# Redesigning a nanobody against a MoaD/ThiS family protein

Our target comes from the TACK group of archaea and belongs to the MoaD/ThiS family of small, ubiquitin-like sulfur carriers.

Here is the target: MVKIIALGFLTKYVGGSVIEVKLDSPKRVRDILDIPPEAQNRVIILVNNSPGTFDSIVDDDDTITIMPVIGGG

And here is our starting nanobody: QVQLQESGGGLVQAGGSLRLSCKASGITLRDYVNTWYRQAPGKERELVALIDTAGYTDTVDSVKGRFTISRDNVQNTVYLEMNNLKPEDTAVYYCNAFDLDTRKMYWGQGTQVTVSS

A model of the two together, with the target as the first chain:
């Protein structure tokens, strides 16, 4: 299972604050998360607590953390 | 050079309180997204709380209502106030500063929190 941890407004896009998803094969973060294009520049993505992107490759046992950029960075 | 130094950990009875501090040098914390993480024995390091550059705060559901993150810009220090502690809160707690522009992360060395039942 890939574990997805979401904070703030991002919880509505993933269906909760902690979600687990079974993967059949390695996938990009963008292929697992359904985040609309207008929100994508407001998302910090971590993979296993390291900086990631929507193009990062993940598999079962990985953790994706998504956090909002509210203060405008 | 950048240093983050956690302090305030220790042994506490269940239901008790602790306040963790993360003092920074070499960076100004308010310019970073600041987070607390924890790692329990045999588990992966997990997010606990964040405070962003605008002062927006959030916590994960497992600690919501019990933990509060804050930042003192004069002291260049981020705090984690932990109340109603439970044995499952036992972990090493790490502070982190994340630069949104460079995507560079800085980590502290960690402080041990042990909650006995």
């Amino acid at each position: 299972m890939v574990k997805i941890i979401a904070l703030g407004f991002l919880t509505k896009y993933v269906g909760g604050s902690v979600i687990e998803v079974k993967l059949d094969s390695p996938k990009r973060v963008r292929d697992i998360l359904d985040i609309p294009p207008e929100a994508q520049n407001r998302v910090i993505i971590l993979v296993n607590n390291s900086p990631g992107t929507f193009d990062s490759i993940v598999d079962d046992d990985d953790t994706i953390t998504i956090m909002p950029v509210i203060g405008g960075g | 050079q950048v240093q983050l130094q956690e302090s305030g950990g220790g042994l506490v009875q269940a239901g008790g309180s602790l306040r963790l501090s993360c003092k920074a040098s070499g960076i100004t914390l308010r310019d970073y997204v600041n987070t607390w993480y924890r790692q329990a024995p045999g588990k992966e390091r997990e997010l606990v709380a964040l405070i962003d550059t605008a002062g927006y705060t959030d916590t994960v559901d497992s600690v919501k209502g019990r933990f509060t993150i804050s930042r003192d810009n004069v002291q260049n220090t981020v705090y984690l106030e932990m109340n109603n502690l439970k044995p499952e809160d036992t972990a090493v707690y790490y502070c982190n500063a994340f630069d949104l522009d460079t995507r560079k992360m800085y980590w502290g060395q960690g402080t041990q929190v042990t909650v006995s039942s």

We number sequentially along each chain, without an antibody numbering scheme. The site includes a hydrophobic strand surface made of the target's L7, I44, L46, M67 and P68. Around it lie loops bearing G8, S17, N49, P51 and G52, and a tail running from V69 into the terminal glycines.

Every structure and binding effect we discuss is computed, and none is measured. Changes are always in the nanobody, and the residues they touch are the target's. We compare each variant with the current lead, initially the starting design, and keep its changes only if predicted affinity increases.

## F98L/R103G

Let's begin in CDR3, where F98 rests on the target's I44 and P51. R103 also lies against P51 and hydrogen-bonds to the backbone of G52.

With leucine and glycine here, predicted affinity decreases sharply. No reliable pose emerges, but shrinking both side chains plausibly leaves P51 poorly covered.

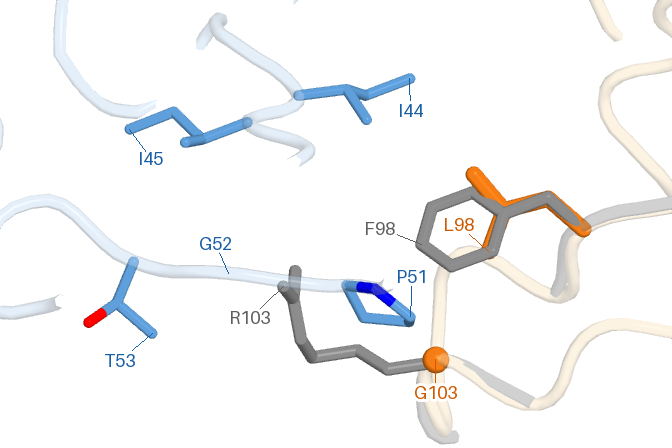
F98L/R103G, overlaid on the earlier pose near target I44, P51 and G52, with old side chains gray, new ones orange and target residues blue. Only one of the repeated predictions is pictured each time, with dashes for its possible hydrogen bonds; a bond that most other predictions lack is treated as absent in the text.

## T59I/F98V

Now F98 gives up its ring on I44 and P51 for valine, while T59, which grazes the target's L7, becomes isoleucine.

We get a large predicted loss and an uncertain pose. Valine may be too short to span the surface that phenylalanine covers.

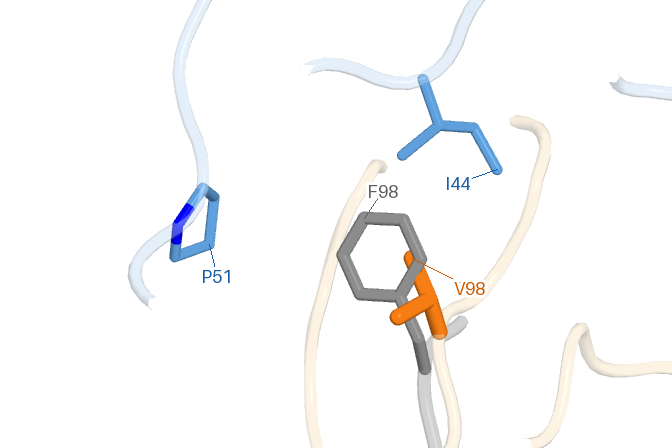
F98V beside target I44 and P51.

## V33A/F98L/R103F

V33, in CDR1, touches the target's I44. It becomes alanine, with leucine and phenylalanine replacing the CDR3 pair on P51.

This is predicted to destabilize the complex greatly, and the nanobody cannot be placed reliably. A ring at 103 apparently cannot compensate for trimming both side chains on I44.

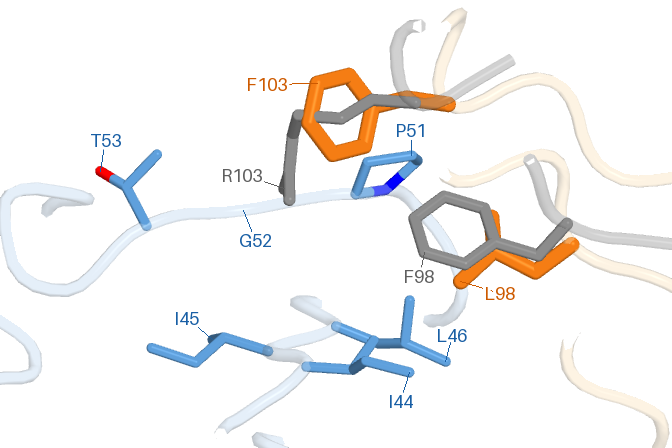
F98L and R103F around target I44, L46, P51 and G52.

## T35W/R103S

T35 only brushes the target's M67. It grows to tryptophan, while R103, on P51 and G52, shrinks to serine.

Predicted affinity is lower. Without a dependable pose, we can only suspect crowding by tryptophan or serine's short reach.

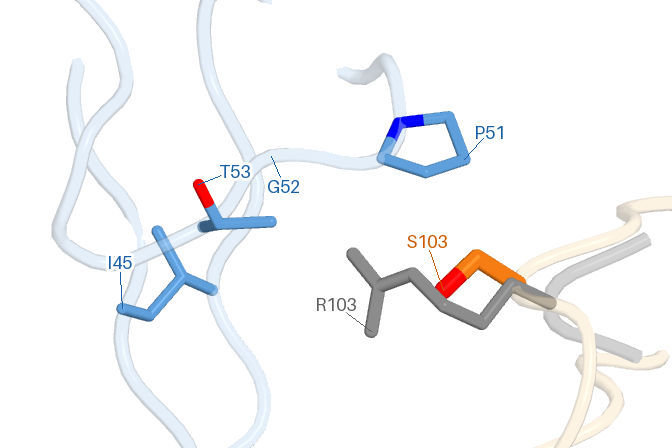
R103S near target P51 and G52.

## T35K/L50N

This time T35, at the edge of M67, becomes lysine. Asparagine replaces L50, a CDR2 residue sitting on the target's L7 and M67.

The predicted loss is large, and the pose is unresolved. Burying a charge and an amide against hydrophobic residues would probably cost hydration with little in return.

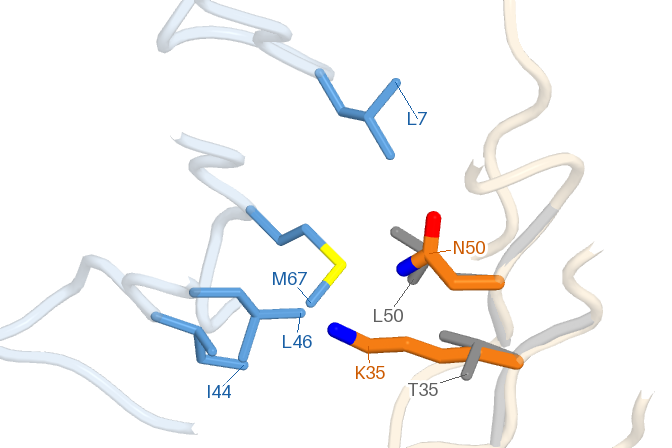
T35K/L50N, overlaid on the earlier pose near target L7 and M67.

## A54H/R103Y

A54 lies against G71 in the target's tail, and R103 against P51 and G52. Both receive rings.

Predicted affinity decreases, with no trustworthy pose to inspect. Histidine might crowd the tail, but we cannot separate the two changes.

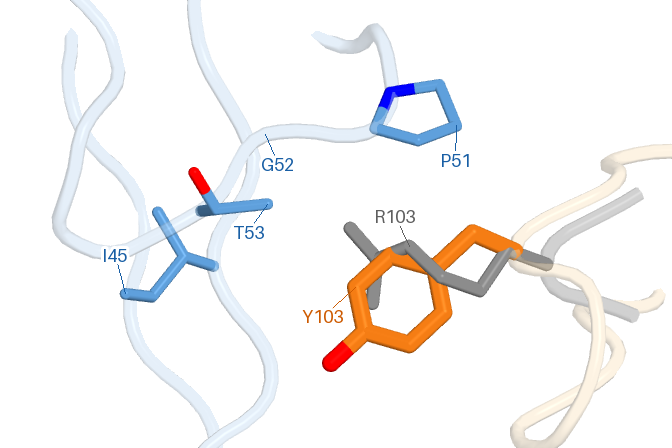
R103Y beside target P51 and G52.

## L50E/M105I

Glutamate replaces L50 on the target's L7 and M67. Isoleucine replaces M105, which covers L46 and P51.

Here predicted affinity is much lower, and the docking is uncertain. A carboxylate likely suits this nonpolar patch poorly, and branched isoleucine may lack methionine's reach.

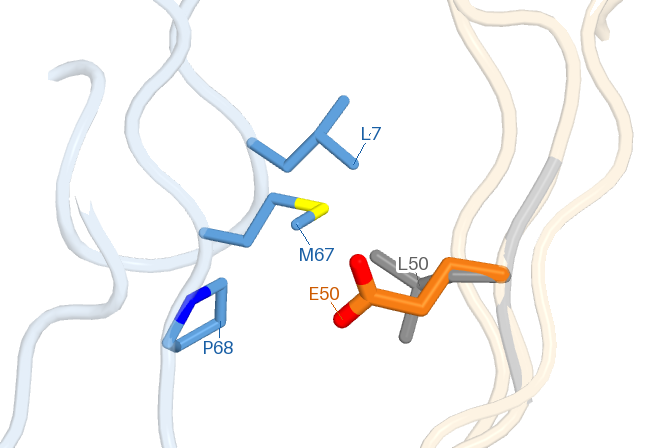
L50E, overlaid on the earlier pose near target L7, M67 and P68.

## T53M/A54S

In CDR2, T53 skims the target's G71 and A54 rests on it. We substitute methionine and serine.

The result is a predicted gain, and this becomes the current lead. S54 keeps the G71 contact, while M53 reaches G73. Glycines leave their backbone exposed, so a long, flexible side chain may settle along them, though serine could contribute too.

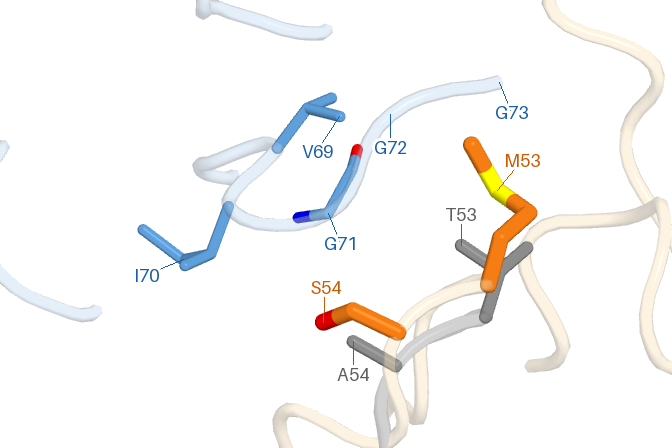
T53M/A54S along target G71, G72 and G73.

## S54A/F98L/R103G

S54, on the target's G71, returns to alanine. Leucine and glycine again replace F98 and R103 over I44, P51 and G52.

Predicted affinity decreases steeply, and no clear pose forms. Keeping M53 apparently cannot rescue the smaller CDR3 side chains.

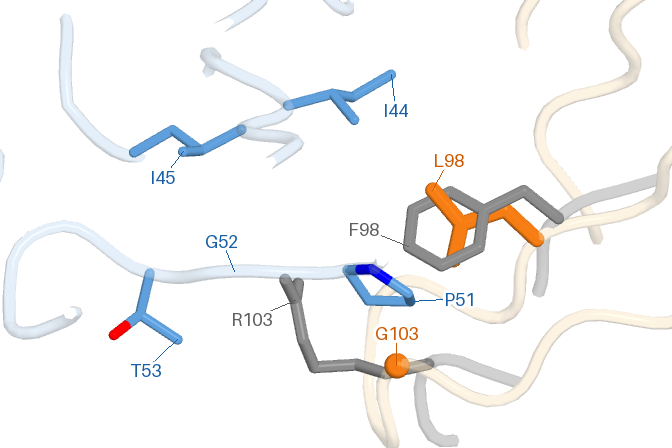
F98L and R103G near target I44, P51 and G52.

## M53N/S54A/R103Y

We change both M53 and S54, which lie on the target's G73 and G71, together with R103 on P51 and G52.

The combination is predicted to destabilize the complex. N53 and A54 only graze the tail, and Y103 keeps P51 without the hydrogen bond to G52. Looser packing along the tail may contribute.

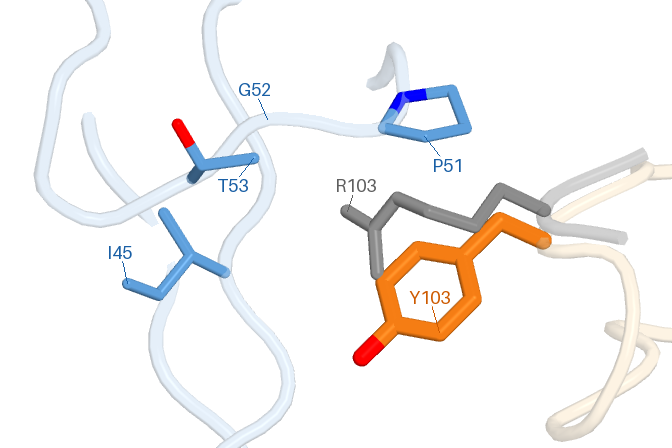
R103Y alongside target P51 and G52.

## L50I/Y56R

L50 spans the target's L7 and M67, while Y56 covers P68 and I70. In come isoleucine and arginine.

This brings a predicted loss. I50 retains only M67, R56 retains only I70, and the nanobody's D52 loses its hydrogen bond to the G71 backbone. Shape seems to matter, since even leucine's isomer covers less.

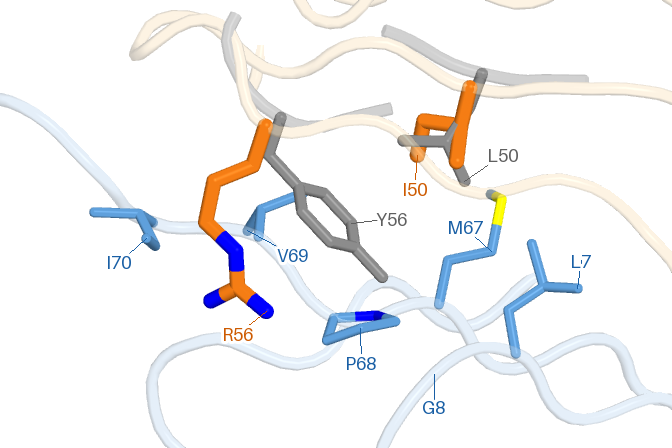
L50I/Y56R near target L7, M67, P68 and I70.

## M53T/M105Q

M53, on the target's G73, reverts to threonine, and M105, on L46 and P51, becomes glutamine.

Predicted affinity is far lower, with the pose left undetermined. Threonine undoes part of the earlier change, while glutamine, despite resembling methionine in length, probably puts unwelcome polarity against L46.

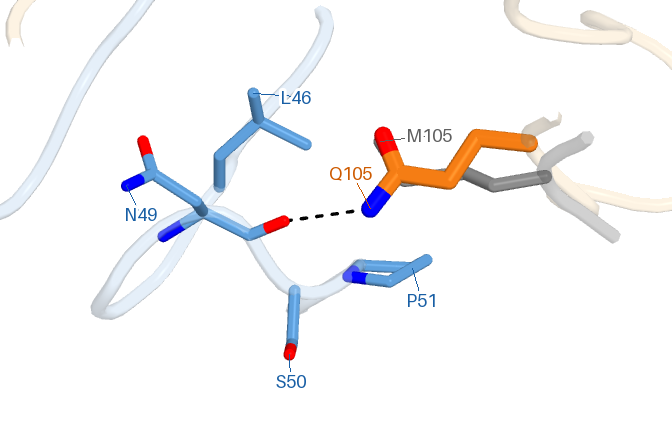
M105Q beside target L46 and P51.

## V33G/D58Y

Glycine replaces V33 on the target's I44. Tyrosine replaces D58, which touches L7 and hydrogen-bonds to the backbone of G8.

A large predicted loss follows, without a credible pose. Glycine may leave a gap, and tyrosine may be too bulky beside G8.

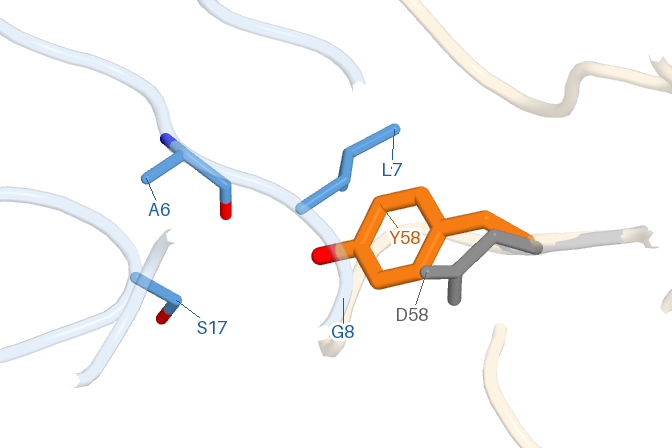
D58Y, overlaid on the earlier pose near target L7, G8 and S17.

## M53S/Y56S

Serines replace M53, on the target's G73, and Y56, on P68 and I70.

Predicted affinity decreases. S53 makes no lasting contact, S56 just brushes I70, and the nanobody's D52 again loses its bond to G71. Both replacements of Y56 share that feature, suggesting the ring helps position the tail.

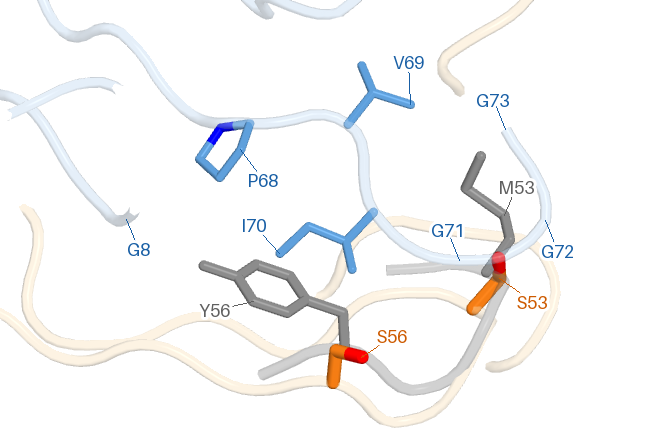
M53S/Y56S along the target from P68 to G73.

## L50F/D58E

Both side chains grow here: L50, on the target's L7 and M67, and D58, on L7 and the G8 backbone.

The pair is predicted to stabilize the complex, giving us a new current lead. F50 adds P68 to its contacts, and the nanobody's M105 picks up the target's S50. E58 lies against L7 and G8 without the hydrogen bond. Broader packing may explain the gain, though neither change is isolated.

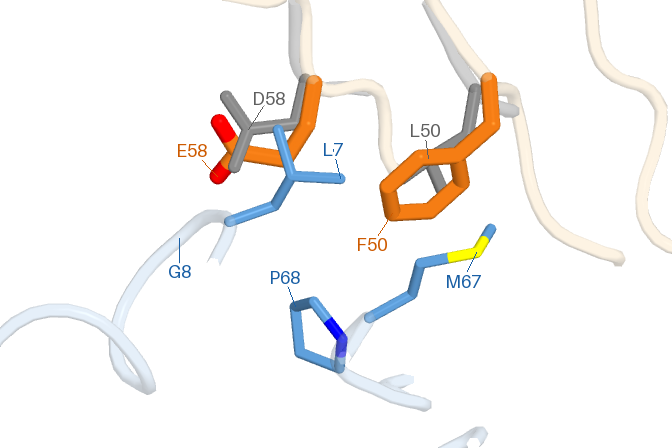
L50F/D58E against target L7, G8, M67 and P68.

## D52H/R103Q

The nanobody's D52 hydrogen-bonds to the backbone of I70 and G71. It becomes histidine, while R103, on P51 and G52, becomes glutamine.

Predicted affinity is lower. H52 touches V69 and I70 but bonds only to I70, Q103 keeps only P51, and the nanobody's L47 slips off M67. A compact carboxylate may fit the tail's backbone better than a ring.

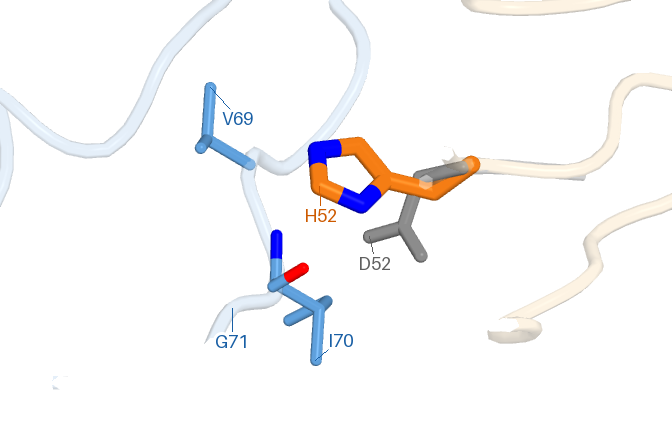
D52H beside target V69, I70 and G71.

## T59V/F98V

Valines replace T59, at the fringe of the target's L7, and F98, on I44 and P51.

Predicted affinity decreases greatly, and the pose is unreliable. Every variant that shrinks F98 shares this result, which implicates the ring even though other changes always accompany it.

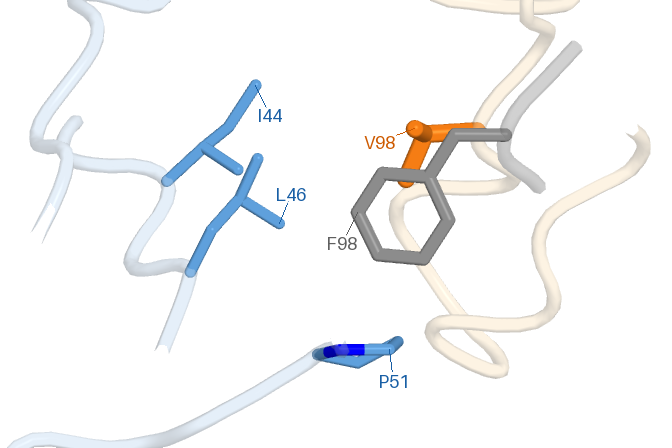
F98V near target I44, L46 and P51.

## L100Y/R103Y

Tyrosines replace L100, on the target's I44, and R103, on P51 and G52.

The predicted loss is large. Yet Y100 touches I44 and V69 and hydrogen-bonds to the N41 backbone, while Y103 keeps P51 without the G52 bond. The nanobody's S54 regains a lapsed contact with G71, and M105 leaves the target's S50. These contacts do not explain so large a drop.

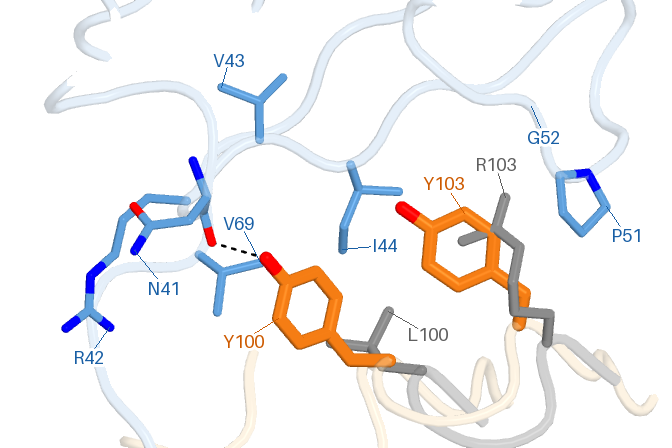
L100Y/R103Y near target N41, I44, P51 and V69.

## V33Y/F50L/R103Q

In the current lead, V33 only skims the target's I44 and M67. It becomes tyrosine, F50 on L7, M67 and P68 returns to leucine, and R103 on P51 and G52 becomes glutamine.

Predicted affinity increases, and we keep all three changes. Y33 spreads across I44, M67, P68 and V69 and hydrogen-bonds to the P68 backbone. L50 gives up P68, and Q103 retains only P51. Again S54 regains G71 and M105 leaves the target's S50.

Tyrosine plausibly fills space that valine leaves open, with leucine making room, although no variant isolates this. The bond from 103 to G52 appears dispensable here.

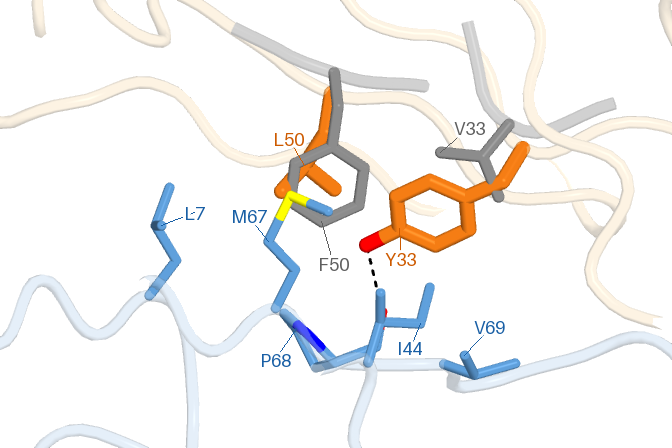
V33Y and F50L against target L7, I44, M67, P68 and V69.

## The resulting complex

That variant is our best overall, carrying V33Y/T53M/A54S/D58E/R103Q relative to the start.

Its sequence is: QVQLQESGGGLVQAGGSLRLSCKASGITLRDYYNTWYRQAPGKERELVALIDMSGYTETVDSVKGRFTISRDNVQNTVYLEMNNLKPEDTAVYYCNAFDLDTQKMYWGQGTQVTVSS

Its predicted affinity is much higher than the starting design's, and its interface is modelled with confidence. M53 now rests on the target's G72, while framework residues keep their original contacts: Y37 and R45 with N49, L47 with L7 and M67, and D61 with S17.

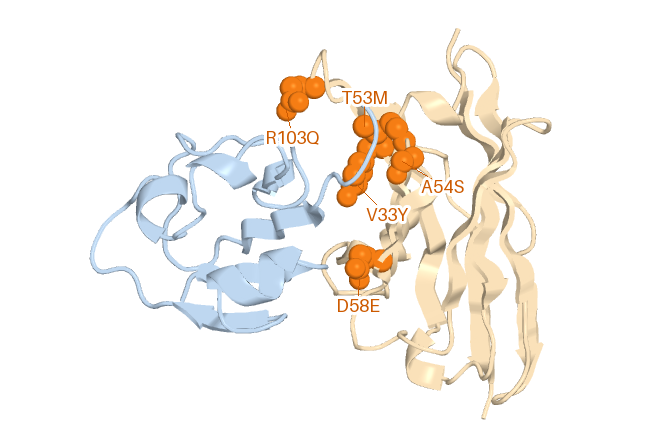
The whole final complex, with the target pale blue, the nanobody pale orange and side chains that differ from the start as orange spheres.

## What this target wants from a binder

Because changes always come in groups, these preferences are inferences. Over the target's hydrophobic surface, the predictions favor broad coverage: tyrosine at nanobody position 33, leucine or phenylalanine at 50, phenylalanine at 98, leucine at 100 and methionine at 105.

Along the tail, they favor aspartate at 52 to bond with the backbone, tyrosine at 56 to cover P68 and I70, and methionine at 53 paired with serine at 54. Glutamate suits 58 beside the target's L7 and G8, and arginine or glutamine can cover P51 from 103.

The predictions argue against shrinking 33, 56 or 98, putting polar or branched beta-carbon side chains at 50 or 105, and placing lysine or tryptophan at 35. They also disfavor rings at 100 and 103 together, a reminder that added contacts need not bring higher predicted affinity.